The target is a spindle pole body component from Penicillium: MHLLEQFISLRYELIDSLTAWVNNSYFIPPEAMAIVLDKASQDISLYEDLGNGRFYYNCDQIKHILSFASHELRKKQRLTRDILRIMDNLVVRLRQLQIN

The starting binder is a nanobody, numbered sequentially along its chain: EVQLVESGGGLVQPGGSLRLSCAASGFTVRDLTMAWFRQAPGKEREFVAESLLPDLAFYGASVVGRFTMSRDDSKNTVYLQMNSLRAEDTAVYYCAAIRYPRGRKRIAYWGQGTLVTVSS

The two are predicted to dock like this:
Amino acid sequence: MHLLEQFISLRYELIDSLTAWVNNSYFIPPEAMAIVLDKASQDISLYEDLGNGRFYYNCDQIKHILSFASHELRKKQRLTRDILRIMDNLVVRLRQLQIN
Amino acid sequence: EVQLVESGGGLVQPGGSLRLSCAASGFTVRDLTMAWFRQAPGKEREFVAESLLPDLAFYGASVVGRFTMSRDDSKNTVYLQMNSLRAEDTAVYYCAAIRYPRGRKRIAYWGQGTLVTVSS
């Protein structure tokens, strides 16, 4: 219950941030975006055991993509076309991510 | 006019390998996410693989470790290398091009499919 509510909040907050960045409706420096993505990857690890093996696998894929995006943001120091595509993909995966 | 044309399907024994190709025309494969889906008789279409970037690909749990997706930009073609094939891999395999407008998944184009049969 408490962990599930925390996971739902994490998912919504991350979707909102990614959506705002992709739509250019809220700006923060790429380094700050990378920090948010790194923290999100760490936080997802706290909840990945709430579901079955499929949920764990989906969380693992999302963590991999978050890490890839964070690395690219630090390297490129801007929102490249590739990073924007990655962020759109992350939003889809997070929306589809269900414990049950 | 956009077309996706799959090829390379056929009959193969369990434990065997096949390489599927998907030739694209009317768009550049680098500009979209390319994916493979499959549909076994009597079942819903199932995700197999997607290549988000040339060095970033993801797989369905049932095929991870056995299937590898790749691209050849010079031929505007994507591939699915299928190893250690099993009877449950029997299906029609479809190539797809995907857009993610505003974080929403939209299949922009579908191929017509190529049949893979894994049987003794």

All structures and outcomes here are computed predictions, and none has been confirmed by experiment.

If only mutants that improve binding are worth keeping, does L56M qualify? It doesn't; predicted binding is about flat, so the starting design remains the reference for comparison. In the binder's CDR2, methionine lies against target F68 and I86 just as leucine does, suggesting that either nonpolar side chain suits this patch. Elsewhere, binder R30 loses both a salt bridge to target D82 and its closeness to the like-charged target R85.

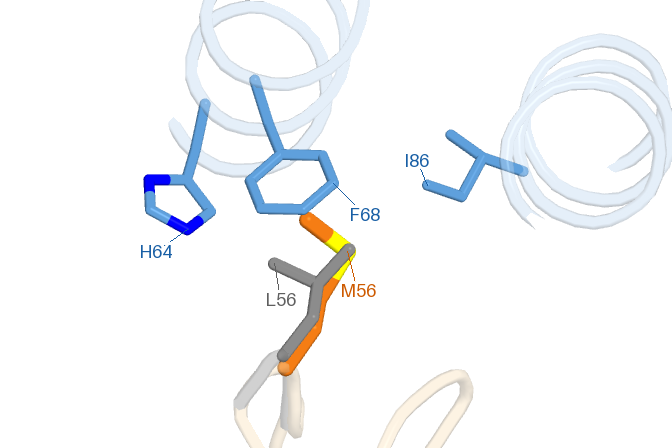
L56M is shown beside target H64, F68 and I86, with the old side chain gray, the new one orange and target residues blue. These views use one predicted model apiece and draw its polar contacts as dashes; the description keeps to bonds found in a majority of the models.

Is R104S a gain or a loss for binding? It is a predicted gain, and this mutant becomes the reference. The CDR3 arginine holds a positive charge near target R95, whereas the small, neutral serine only grazes target V92 and R95. Relief of charge repulsion is the likely benefit.

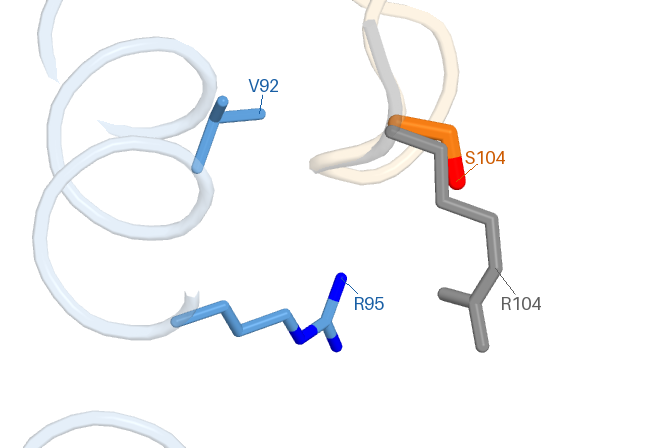
R104S is shown with target V92 and R95.

Do L52I and P101L together leave binding unchanged? No, predicted binding goes up, and both replacements are carried forward. In CDR2, isoleucine keeps leucine's backbone hydrogen bond to target R85 and its contact with target N89, while also resting against R85. In CDR3, L101 brushes target D88 where proline had no lasting contact, and neighbouring binder R102 gains a backbone hydrogen bond to D88. This mutant cannot divide the credit between the replacements.

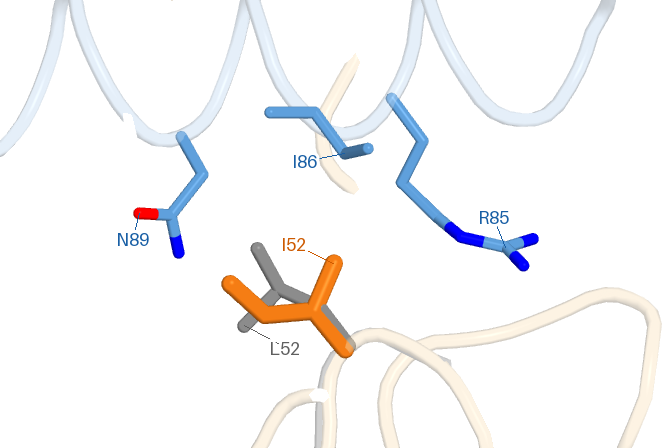
L52I is shown with target R85, I86 and N89.

Could I107T give the binder a tighter hold on the target? No, the modelled hold is looser, and the reference keeps I107. Neither side chain at this CDR3 position steadily meets the target. Binder R106 gains contact with target V92, but binder F58 leaves target R93, and binder R102 and G103 lose backbone hydrogen bonds to target D88. Isoleucine may support the loop's shape better than the smaller, polar threonine.

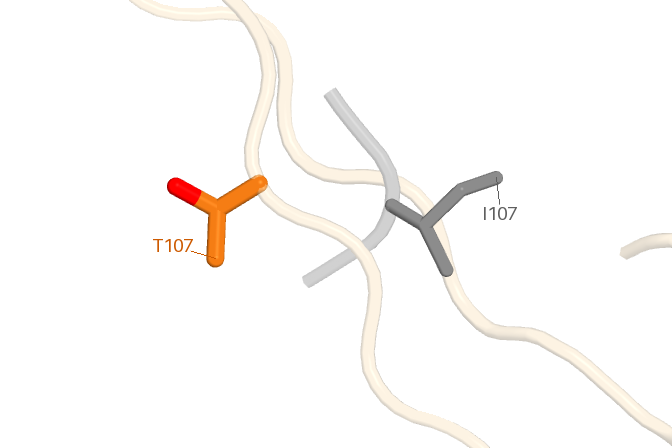
I107T is shown with the old binder laid onto the new pose and no target residue near enough to draw.

Does A57I earn a place by improving binding? It does; computed binding rises, and I57 joins the reference. This CDR2 position has no persistent contact with the target before or after the replacement, so the contacts do not explain the gain.

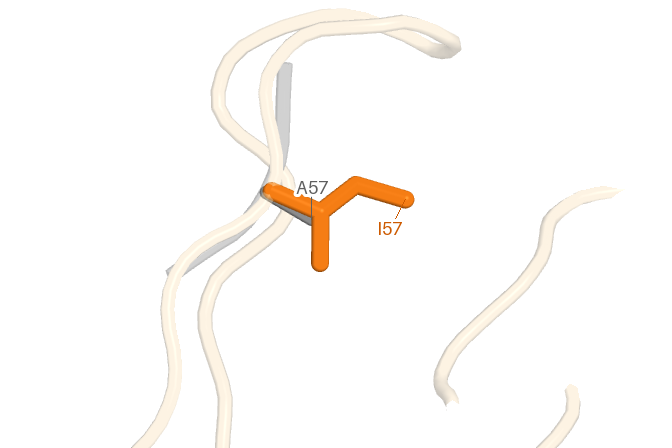
A57I is shown with no target residue close enough to draw.

Do F58V, K105S and R106Y add up to a gain or a loss? Seemingly neither; the prediction is a wash, and the reference stands. In CDR2, F58 spans target Q61, H64 and I65, while the smaller valine reaches only I65, which binder I52 now meets too. In CDR3, serine retains just a trace of K105's contact with target V92, and position 106 has no regular partner either way. Binder R102 loses its backbone hydrogen bond to target D88, so gains and losses may cancel.

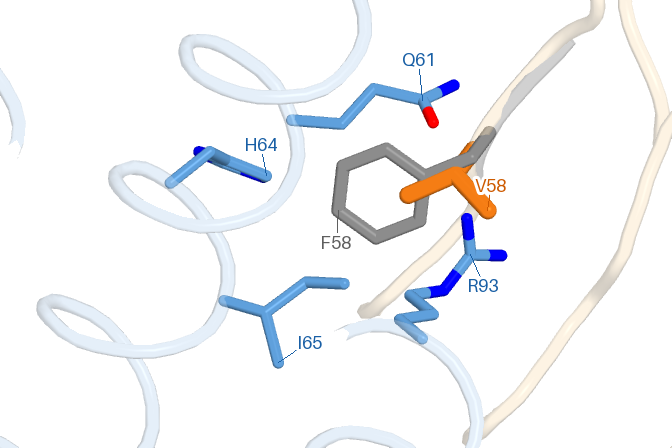
F58V is shown with target Q61, H64, I65 and R93.

Does A108T leave binding unchanged? No, predicted binding goes down, and this mutant is set aside. Neither alanine nor threonine at this CDR3 position engages the target consistently. However, binder I52 no longer rests against target R85, and binder R102 and G103 lose their backbone hydrogen bonds to target D88. The branched threonine may act indirectly, by shifting the loop.

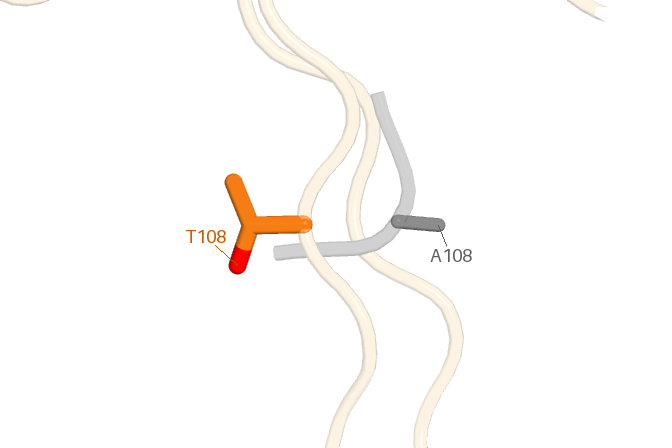
A108T is shown with the old binder laid onto the new pose and no target residue within drawing range.

Could F58V, R106Y and A108T together tighten the hold? Yes, the modelled hold is tighter, and all three enter the reference. V58 again gives up target Q61 and H64 and shares target I65 with binder I52. This time Y106 settles against target V92, while T108 remains without a partner. Binder S104 now touches and hydrogen-bonds to target D88, as the backbone bonds from binder R102 and G103 disappear and I52 eases away from target R85.

A108T hurts alone, and the other two bring no gain alongside K105S. The benefit therefore seems to depend on the combination, perhaps through a different seating of CDR3.

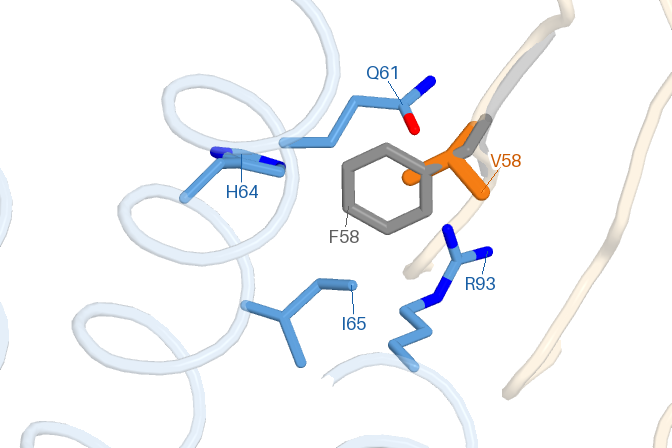
F58V is shown in this mutant with target Q61, H64, I65 and R93.

Does the reversal I52L qualify as an improvement? It doesn't; predicted binding falls sharply, and I52 stays. Leucine preserves the backbone hydrogen bond to target R85 and the contact with target N89, but loses target I65 and I86. Since the side chains are the same size, shape is the probable cause: isoleucine branches nearer the backbone and appears to fit this nonpolar patch better in the current reference.

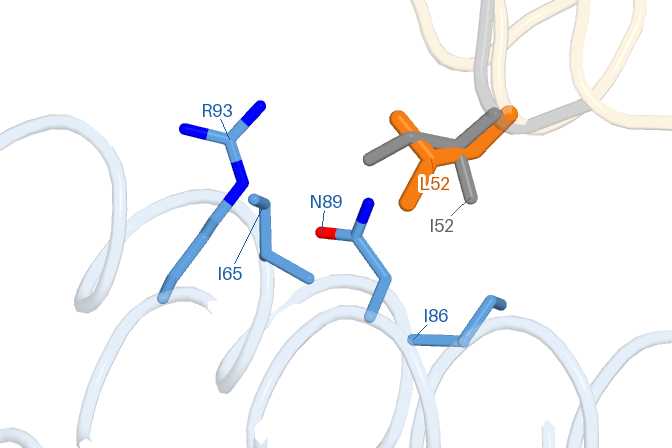
I52L is shown with target I65, I86, N89 and R93.

Is Y106L a gain or a loss for binding? Apparently neither; computed binding is much the same, and the reference keeps Y106. Leucine leans on target V92 as tyrosine does. Nonpolar contact seems sufficient at this CDR3 position, with no evident need for the ring or its hydroxyl.

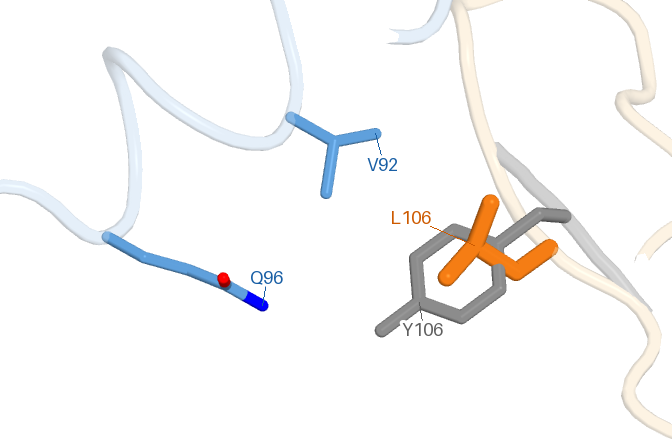
Y106L is shown with target V92 and Q96.

Do the CDR2 replacements I52T, L53V and Y59F leave binding unchanged? No, it is predicted to drop, and none is kept. The smaller, polar T52 loses target I65 and the shorter V53 loses target F68, both lying against target R85 instead. F59 retains the backbone hydrogen bonds to target Y57 and Q61, which need no tyrosine hydroxyl.

Binder L56 picks up target I65, binder S104 trades target D88 for R95, and binder G103 loses its backbone bond to that arginine. Poorer coverage of the nonpolar patch is a plausible cause, though no single replacement can be blamed.

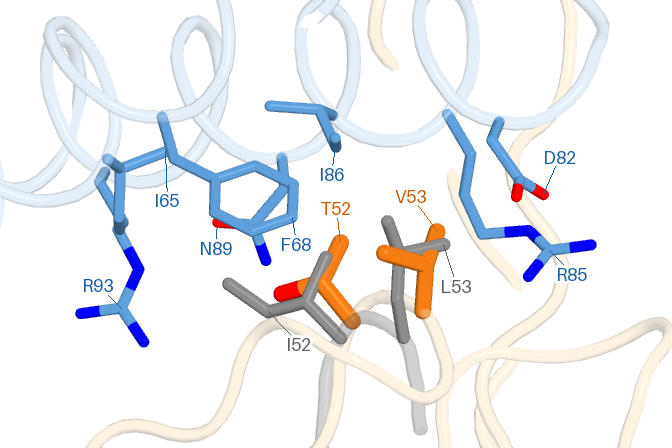
I52T and L53V are shown with target I65, F68, D82, R85, I86, N89 and R93.

Could E50Q give the binder a tighter hold? No, the predicted hold is far looser, and E50 stays. This CDR2 glutamate forms a hydrogen bond with target N89 and a salt bridge with target R93. Glutamine has a similar size but no charge, which points to the salt bridge as important. The mutant cannot be placed reliably on the target, so its contacts are unknown.

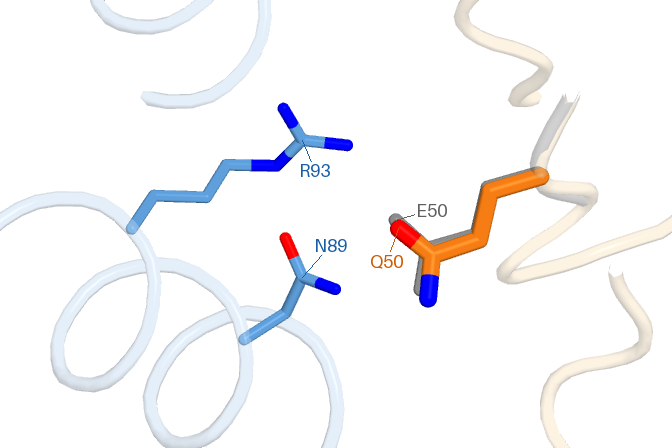
E50Q is shown with target N89 and R93, the mutant laid onto the reference's pose.

Does a mutant with L53W, L56K and Y59S qualify as an improvement? It doesn't; computed binding drops steeply, and the reference is unchanged. Binder L53 and L56 normally cover target F68 and I86, with L53 also meeting target D82, while Y59 makes backbone hydrogen bonds to target Y57 and Q61. No trustworthy arrangement emerges for the mutant. Tryptophan may crowd the patch, lysine may bring charge against nonpolar surface, or serine may support CDR2 poorly, but these effects cannot be separated.

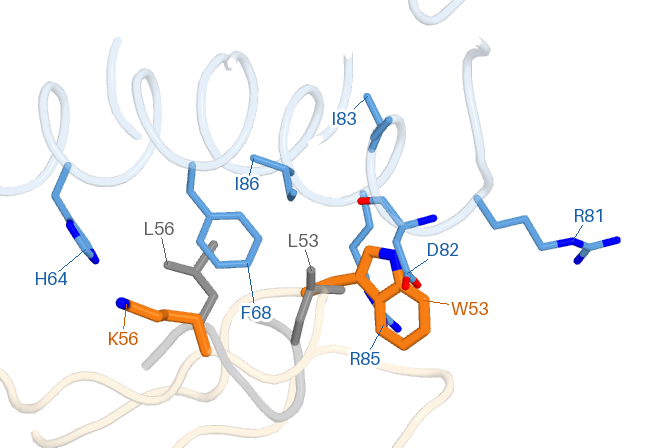
L53W and L56K are shown with target H64, F68, R81, D82, I83, R85 and I86, the mutant laid onto the reference's pose.

Would R30S be a gain or a loss? Seemingly neither; predicted binding is about level, and R30 is retained. In the reference, this CDR1 residue holds target R85 through a backbone hydrogen bond, which serine also makes, so the long side chain appears dispensable. Binder S104 adds a backbone bond to target R95 without clear benefit.

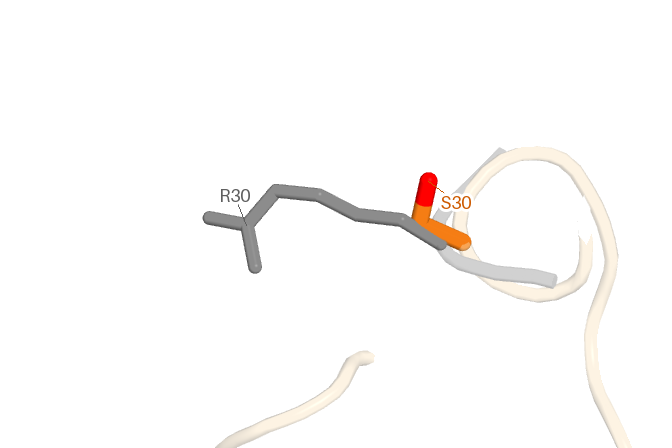
R30S is shown with no target residue near enough to draw.

Does L32Y leave binding unchanged? No, modelled binding weakens, and L32 stays. Both CDR1 side chains only skim target R85, but contacts shift elsewhere. That arginine gains packing from binder I52 and loses it from binder Y100, while target D88 exchanges binder S104 for backbone bonds with R102 and G103. The larger ring may be disturbing the neighbouring loops.

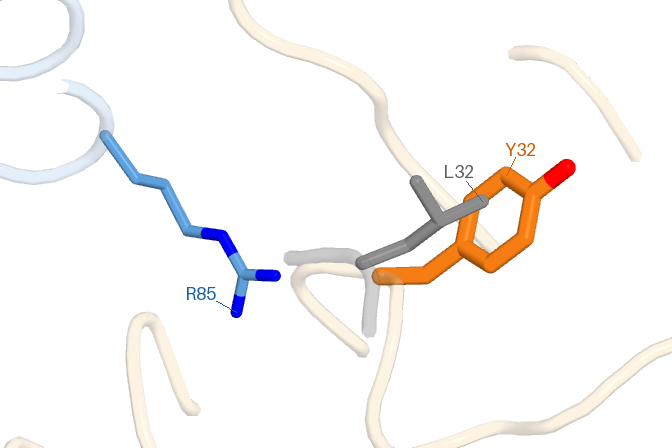
L32Y is shown with target R85.

Could R102K tighten the hold on the target? No, the expected hold stays similar, and the reference keeps R102. Both positive side chains make only glancing contact with target N23, suggesting that this CDR3 position is peripheral. A backbone hydrogen bond again appears between binder S104 and target R95, with little effect.

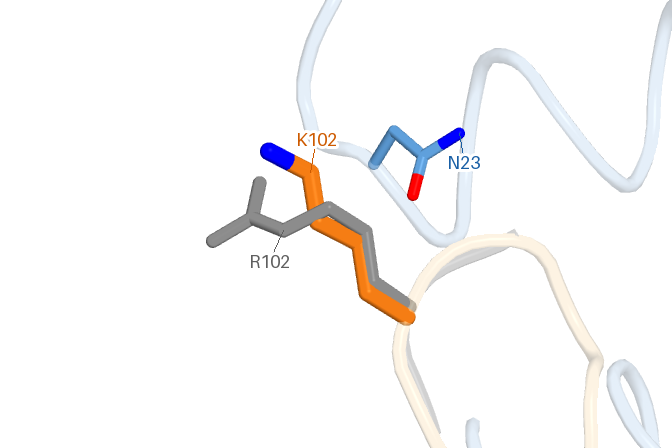
R102K is shown with target N23.

The best design overall carries L52I, A57I, F58V, P101L, R104S, R106Y and A108T. Its interface is modelled with confidence, and its predicted binding is far better than the starting design's.

Its sequence is: EVQLVESGGGLVQPGGSLRLSCAASGFTVRDLTMAWFRQAPGKEREFVAESILPDLIVYGASVVGRFTMSRDDSKNTVYLQMNSLRAEDTAVYYCAAIRYLRGSKYITYWGQGTLVTVSS

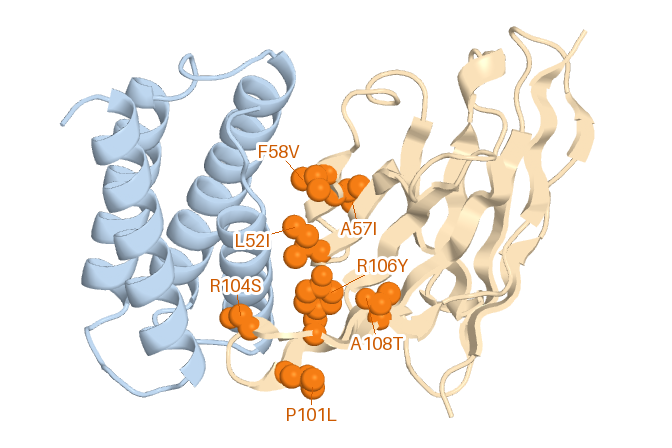
The whole final complex is shown with the target pale blue, the binder pale orange and side chains that differ from the start as orange spheres.

Against this target, the predictions favor a CDR2 that combines a negative charge with well-fitted nonpolar side chains. Binder E50 pairs with target R93 and N89, while I52, L53, L56 and V58 cover the patch formed by target I65, F68 and I86. Position 52 prefers isoleucine to leucine, position 56 accepts methionine, and isoleucine helps at 57 for reasons the contacts leave open. Binder positions 30, 31 and 59 contribute backbone hydrogen bonds.

In CDR3, the favored arrangement lays Y100 across target R85, D88, N89 and V92, with a small, neutral serine at 104 beside target D88 and tyrosine or leucine at 106 against V92. The predictions argue against neutralizing E50, placing arginine at 104 near target R95, or combining bulky and charged replacements over the nonpolar patch. They also disfavor Y32 and T107 in the binder, although these positions scarcely meet the target, and support T108 only in company with V58 and Y106.